Biochemist: This site, on an SH3b domain-containing protein from Streptomyces, mixes aromatic and aliphatic side chains with charged groups and exposed strand backbone. How does a nanobody cover the greasy parts while satisfying the polar ones?

The target is: MSIRKAAAALVATAALTLGALATTPSLAAADSEGQKAQAAPAAPAGQANPYPYRGKVLGNSVVYKRAKPTTRSDILGWADSGTIVRIQCKVIGQNVLGNNRWYRVPVRGGGYGYMSARYVLNLDRIPFCRP

The starting nanobody is: QLQLQESGPGLVKPSETLSLTCTVSGGSISSGIYFWGWIRQPPGKGLEWIGHIIPSGSARYNPSLENRVTISVDTSKNQFSLKLSSVTAADTAVYYCARAVPVNPIRLTVKFDYRGQGTLVTVSS

This is the structural model for those sequences.
């Protein structure tokens, strides 16, 4: 308990600073299969493009890109709210507020990560990833 | 025991670049779900968040500083760094490196749970 007390003081100060700059999330999104926010027809052929589908990041902040489709995996990056992310496919993963879908997206430096579909509005119909 | 240690010049001339390094011991920058960041406290003022970075190299900065600040990570040396360009007397402060954790598991809001002892950087002719 002793050593962690100094870290707790930093936590309070940092939270106040970030709170002044951060925005609150406004709306949650779900995969279009379960919602009325149905996107346009399936994305055009993008076979040479590994991320042919689009999603809009929702809310007033950022959404993490995770190493696995869970909130317990490493954070590999994030996407800013209001921006378009490119999506390869979707998987079933951890349920986040009623939505168990996660979108596979590119990360800085190569490779991919996962974003919870709870916070990404699909603009195209997104297929499940193949094994 | 996790320890963070700031190093770098304590005196920087106006218009030059302030450069600091944080060395992490008792833990690894490349593991876990931690963010690594910089905060500062100008004389007589509260703490100000500068920015933070993750091992992949993705960083986020205080909007008031983002056109002058770069944070970098070197996982092989277990270090991360701060560069703040075009400094003025207003950049005189005690600078701390720190570790942070997400407050929200999905969205970026962080809190700092460890920091170094701090190093005074004075911007003066």
């Amino acid at each position: 308990m002793s050593i962690r007390k100094a870290a707790a003081a930093l936590v309070a100060t940092a939270a106040l600073t970030l709170g002044a700059l951060a925005t609150t999330p406004s709306l949650a999104a779900a995969d279009s299969e379960g919602q009325k926010a149905q996107a346009a027809p399936a994305a055009p052929a993008g076979q040479a493009n590994p991320y042919p589908y689009r999603g809009k990041v929702l809310g007033n902040s950022v959404v993490y890109k995770r190493a696995k489709p869970t909130t317990r995996s490493d954070i590999l990056g994030w996407a800013d709210s209001g921006t378009i992310v490119r999506i390869q496919c979707k998987v079933i993963g951890q349920n986040v507020l009623g939505n168990n879908r996660w979108y596979r997206v590119p990360v800085r430096g190569g490779g991919y990560g996962y974003m919870s579909a709870r916070y990404v509005l699909n603009l195209d119909r997104i297929p499940f990833c193949r094994p | 025991q996790l320890q963070l240690q700031e190093s770098g010049p304590g005196l920087v001339k106006p218009s030059e670049t302030l450069s600091l390094t944080c060395t992490v011991s008792g833990g690894s920058i490349s593991s876990g779900i931690y963010f690594w960041g910089w905060i500062r406290q100008p004389p007589g003022k509260g703490l100000e968040w500068i920015g933070h970075i993750i091992p992949s190299g993705s960083a986020r900065y205080n909007p008031s500083l983002e056109n002058r600040v770069t944070i970098s990570v070197d996982t092989s040396k277990n270090q991360f760094s701060l560069k703040l360009s075009s400094v003025t007397a207003a950049d005189t402060a005690v600078y701390y490196c720190a570790r942070a954790v997400p407050v929200n598991p999905i969205r970026l809001t962080v809190k700092f749970d460890y920091r170094g002892q701090g190093t005074l950087v004075t911007v003066s002719s």

Structural biologist: All the structures and outcomes here are computed predictions, untested by experiment. Numbering is sequential along each chain, without an antibody scheme. Binder F35 in CDR1 and I54 in CDR2 meet target I75 and W78, while CDR3 runs along the strand bearing target Y64. Each variant is made from, and compared with, the best design so far, the incumbent.

Biochemist: Any binding penalty from P102W?

Structural biologist: Yes, a predicted penalty, so proline stays. In CDR3, P102 rests against target Y64; with tryptophan, no reliable pose emerges. The indole may be too bulky, or the loop may need proline's rigidity.

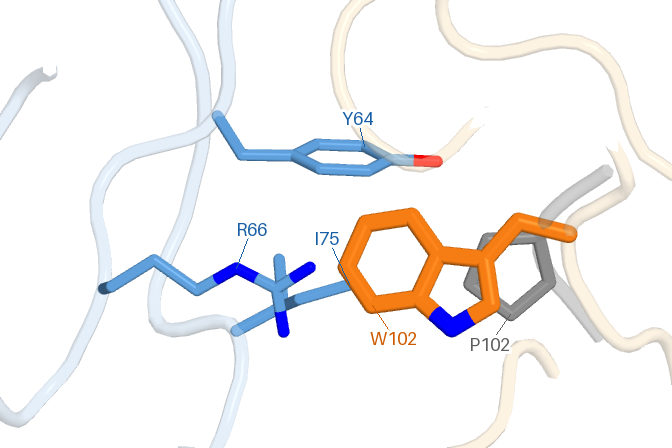
P102W overlaid on the earlier pose, with the old side chain gray, the new one orange, and target Y64, R66 and I75 blue. Here and below, any dashes link polar atoms that lie close in one sampled model; a bond that most other predictions lack is treated as absent in the text.

Biochemist: Would you keep the I33K variant or drop it?

Structural biologist: Predicted binding doesn't shift, so the incumbent stands. In CDR1, I33 only grazes target S73, D74 and I75, and lysine finds no steady partner, despite the nearby acid.

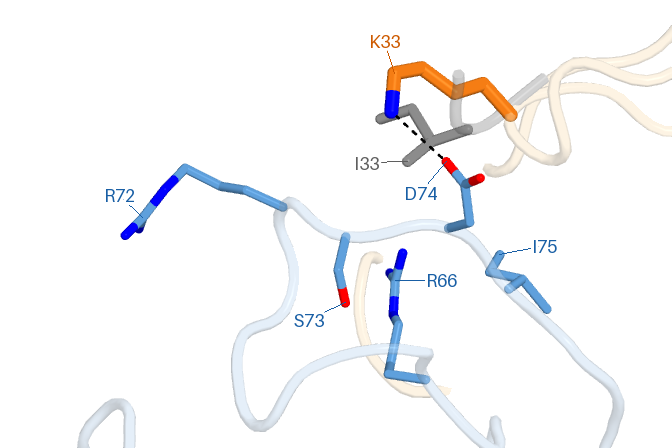
I33K with target S73, D74 and I75.

Biochemist: If the binder carried R107L/F112W, would binding get stronger?

Structural biologist: Yes, it is predicted to, and this becomes the incumbent. In CDR3, R107 touches target S61 and hydrogen-bonds with target L58 and Y64. Leucine gives up those bonds and, in a shifted pose, lies against S61 and target Y119, whose ring suits a nonpolar neighbor. Neither residue at 112 makes steady contact, but the substitutions come together, so neither gets sole credit.

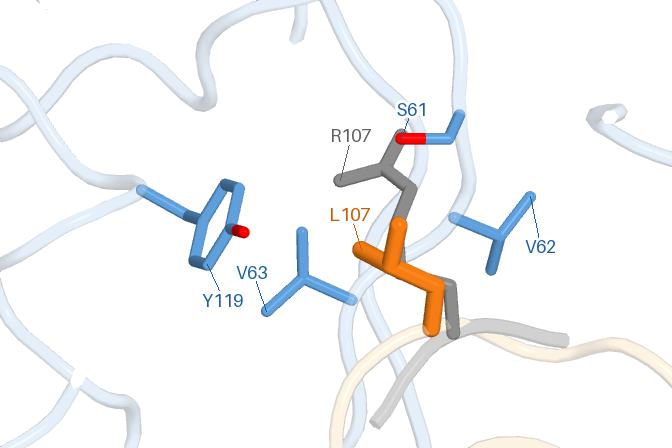
R107L with target S61 and Y119, the old binder overlaid on the new pose.

Biochemist: Does T109K improve or worsen binding?

Structural biologist: It improves modelled binding and is carried forward. Threonine at this CDR3 position brushes target Y64; lysine brushes both Y64 and target V11. The pose moves, bringing binder W112 against target A7. No salt bridge appears for the lysine, so the benefit may be indirect.

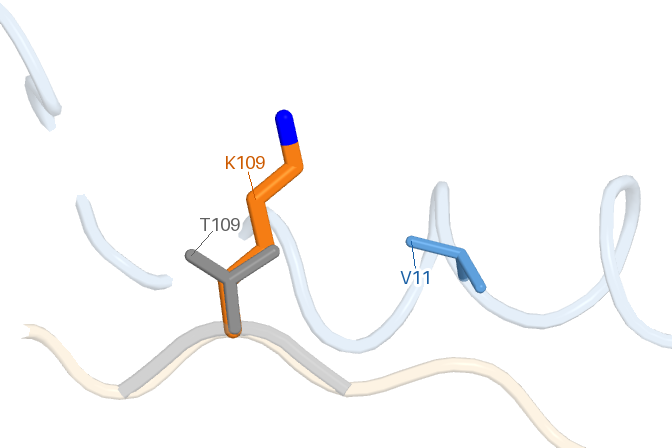
T109K with target V11, the old binder overlaid on the new pose.

Biochemist: Is K109H/Y114T a gain or a loss, in your view?

Structural biologist: Seemingly a wash in the predictions, so neither is adopted. Histidine still skims target Y64 but leaves V11, threonine loses Y114's faint contact with target R4, and binder W112 comes off target A7. These peripheral contacts appear to matter little.

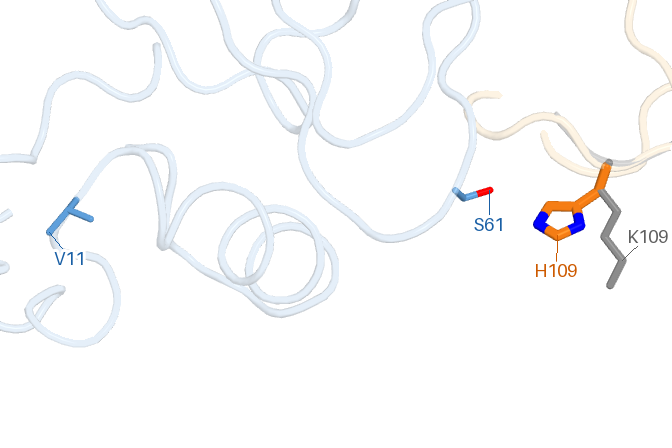
K109H with target V11 and S61.

Biochemist: Any binding penalty from F35V/K111M?

Structural biologist: Yes, a large predicted one, with no dependable pose, so both are dropped. Binder F35 nestles among target Y64, I75 and W78, whereas K111 in CDR3 hardly reaches target A8. I suspect valine cannot fill the ring's space, although the pair doesn't isolate that.

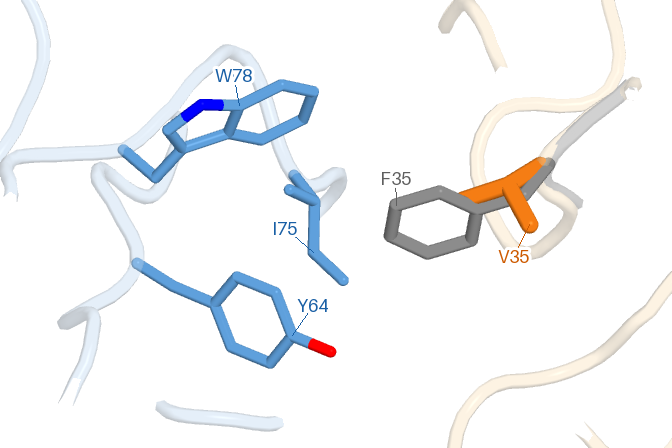
F35V overlaid on the earlier pose, with target Y64, I75 and W78.

Biochemist: Would you keep W112M or drop it?

Structural biologist: Either way, computed binding is about the same, and tryptophan stays. The pose shifts and methionine makes no lasting contact in place of the one with target A7, which again looks dispensable.

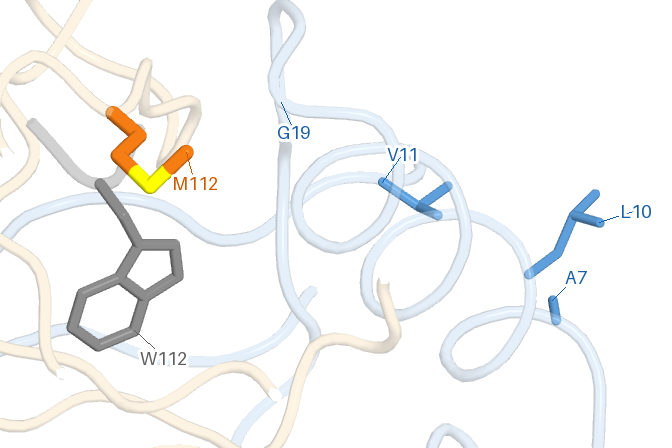
W112M with target A7, L10 and V11.

Biochemist: If the binder carried G57W, would it bind more strongly?

Structural biologist: No, it is expected to weaken greatly, so glycine stays. G57 in CDR2 sits just within reach of target R108, and the variant has no convincing pose. There may be no room for an indole, or the turn may need backbone angles that favor glycine.

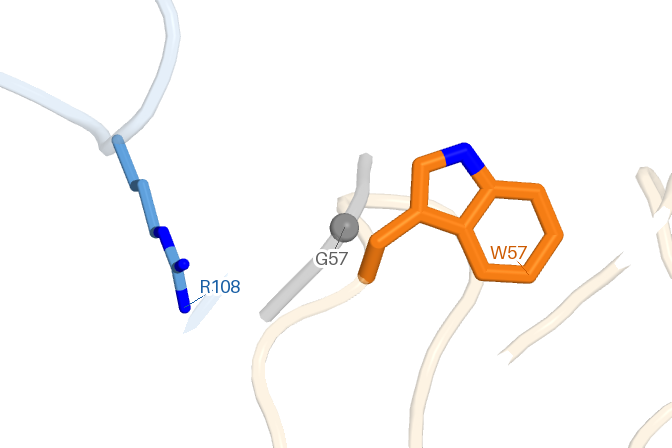
G57W with target R108.

Biochemist: Can you tell me whether G32P/R60N improves or worsens binding?

Structural biologist: It worsens predicted binding sharply and is discarded. In CDR1, proline leans on target D74, which G32 only grazes. In CDR2, R60 lies against target V62 and W78 and forms a salt bridge with target D80; the shorter, neutral asparagine keeps only W78 as the pose shifts. Losing the charge pair is a plausible cause, but this variant alone cannot clear the proline.

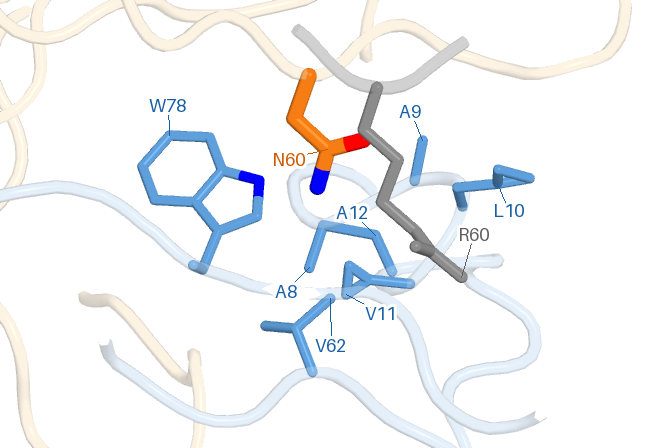
R60N with target V62, W78 and the stretch from A8 to A12.

Biochemist: Is K109W a gain or a loss?

Structural biologist: A large loss, as modelled, so lysine remains. Tryptophan trades light contact with target V11 and Y64 for packing against target A12 and L16, while the pose moves and binder W112 leaves target A7. Accommodating the big ring may disturb the fit elsewhere, so added hydrophobic contact need not help.

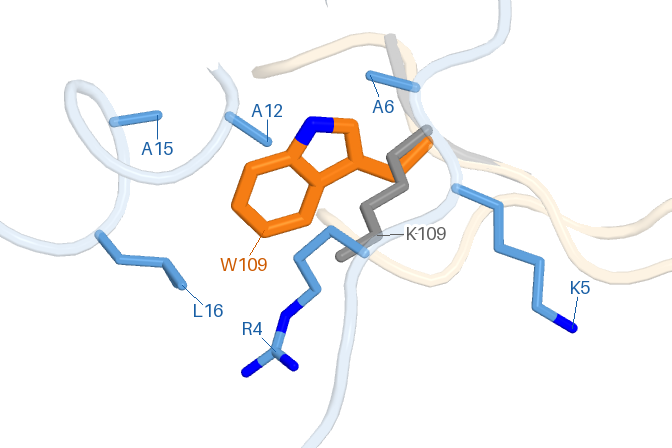
K109W with target A12 and L16, the old binder overlaid on the new pose.

Biochemist: Any binding penalty from I33K/L107I?

Structural biologist: None; it's a predicted bonus, and the new incumbent. K33 loses isoleucine's glancing contacts with target S73 through I75, and I107 meets target S61 and Y119 just as leucine does. The pose shifts, and binder W112 parts from target A7. I33K alone looks neutral in the starting design, hinting that isoleucine's branching matters, but the contacts don't explain the gain.

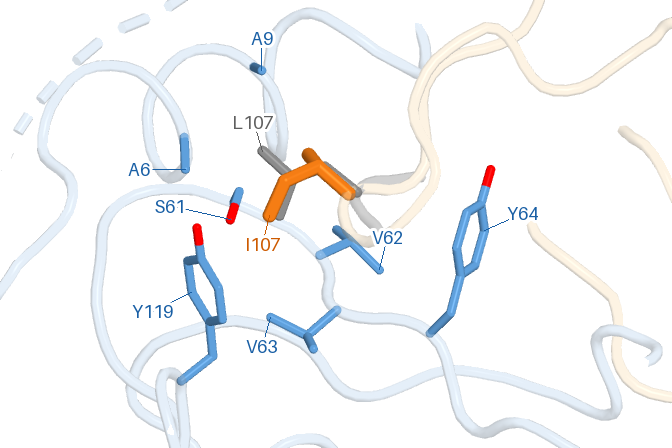
L107I with target S61, V62, Y64 and Y119.

Biochemist: Would you keep K111R/W112Y or drop it?

Structural biologist: Expected binding doesn't shift, so the incumbent holds. Neither basic residue at 111 engages the target steadily. W112 has no steady partner now, and tyrosine merely skims target A15 in an altered pose.

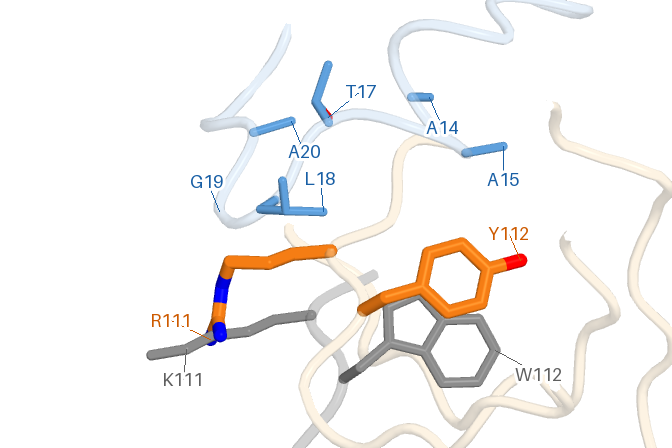
K111R/W112Y with target A14, A15 and L18.

Biochemist: With W112Y alone, would binding get stronger?

Structural biologist: No, it is predicted to stay about the same, and W112 is retained. The pose changes and tyrosine settles against target A14, but a contact with so small a side chain apparently adds little.

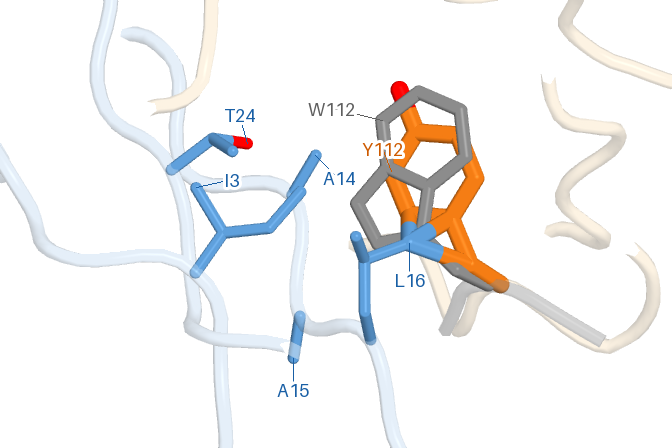
W112Y with target A14 and A15, the old binder overlaid on the new pose.

Biochemist: Does G32P alone improve or worsen binding?

Structural biologist: Neither; it looks neutral in the model and isn't adopted. Proline again firms up the contact with target D74, while the pose shifts and binder S56 stops packing against target L76. This points to R60N as the cause of the earlier loss, though the incumbent has changed since.

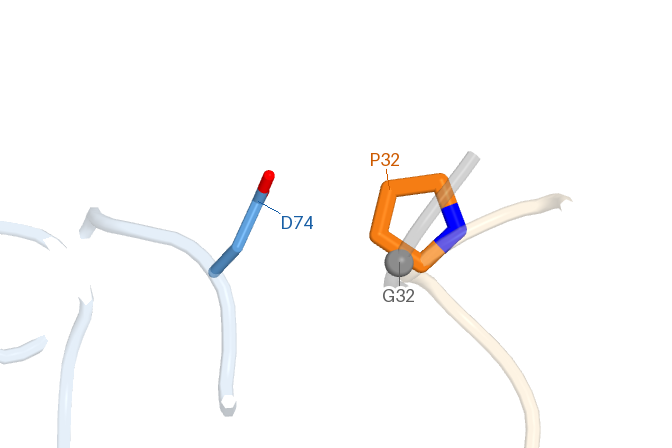
G32P with target D74.

Biochemist: Is I54V/K111R a gain or a loss?

Structural biologist: Seemingly neither, by prediction, so the incumbent stays. Binder I54 spans target I75, L76 and W78; the smaller valine reaches only W78, and position 111 remains unengaged. In the shifted pose, binder G32 gains a backbone hydrogen bond with target I75, which may compensate.

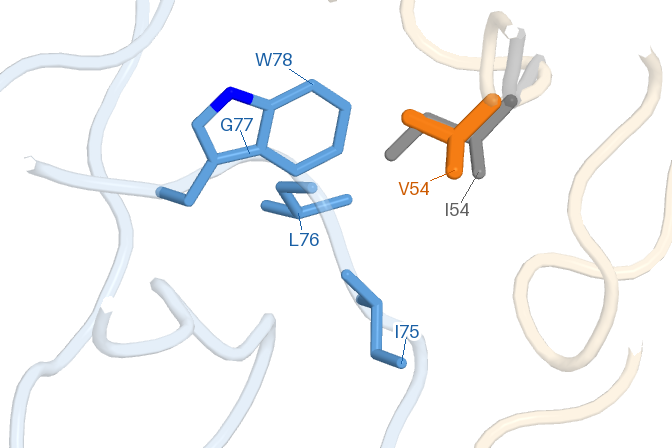
I54V with target I75, L76 and W78.

Biochemist: Any binding penalty from I54V/W112Y?

Structural biologist: None predicted, and no bonus either, so neither is kept. Valine again holds only target W78, and tyrosine brushes target M1. As the pose adjusts, that backbone bond from G32 reappears and binder K33 forms a salt bridge with target D74, perhaps offsetting the lost packing.

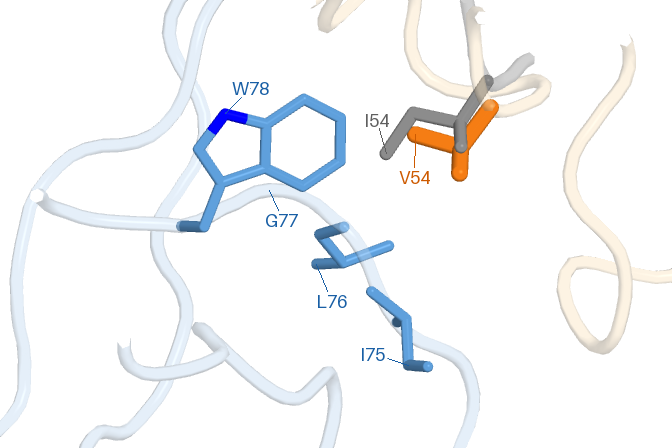
I54V with target I75 through W78.

Biochemist: Would you keep N104D or drop it?

Structural biologist: It makes no clear difference to computed binding, so asparagine stays. N104 in CDR3 lightly touches target Y64. With a shift in pose, aspartate also approaches target R66, but forms no salt bridge.

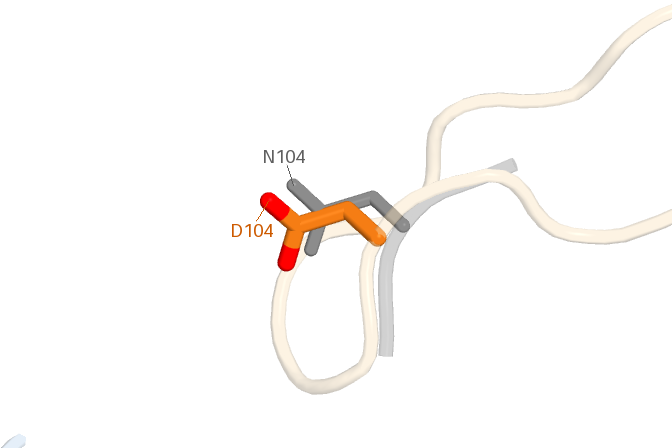
N104D, with no target residue close enough to be drawn.

Biochemist: Which design comes out best overall?

Structural biologist: The one carrying I33K/R107I/T109K/F112W relative to the start. It is predicted to bind far better, and its interface is modelled with confidence.

Its sequence is: QLQLQESGPGLVKPSETLSLTCTVSGGSISSGKYFWGWIRQPPGKGLEWIGHIIPSGSARYNPSLENRVTISVDTSKNQFSLKLSSVTAADTAVYYCARAVPVNPIILKVKWDYRGQGTLVTVSS

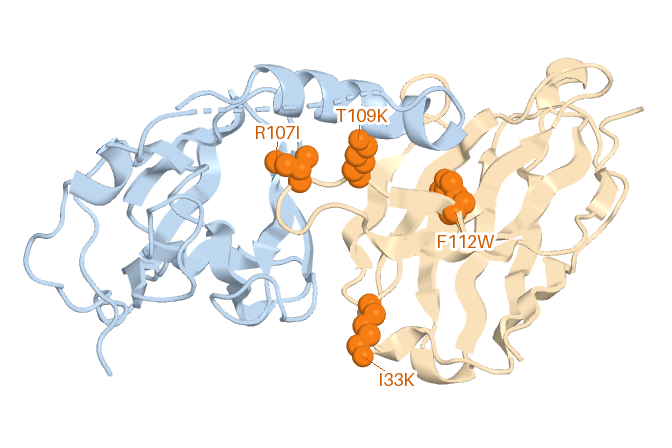
The final complex, with the target pale blue, the binder pale orange, and side chains that differ from the start as orange spheres.

Biochemist: So what does this target want from a binder?

Structural biologist: The predictions favor a nonpolar cover over target Y64, I75 and W78, supplied by the binder's aromatic F35, compact P102, and aliphatic I54 and L108, with valine tolerated at 54. Binder I106 and L108 pair their backbones with target Y64 and V62, and a branched aliphatic residue at 107 suits target Y119.

Around that core, they favor a long, positive side chain at binder 60 to reach target D80, and a small S56 and G57 to hydrogen-bond with target L76 and R108. Lysine is preferred to threonine at binder 109, while 32, 33, 104 and 112 tolerate the substitutions tried. They disfavor tryptophan at 57, 102 or 109 and, judging from paired substitutions, shrinking F35 or giving up R60.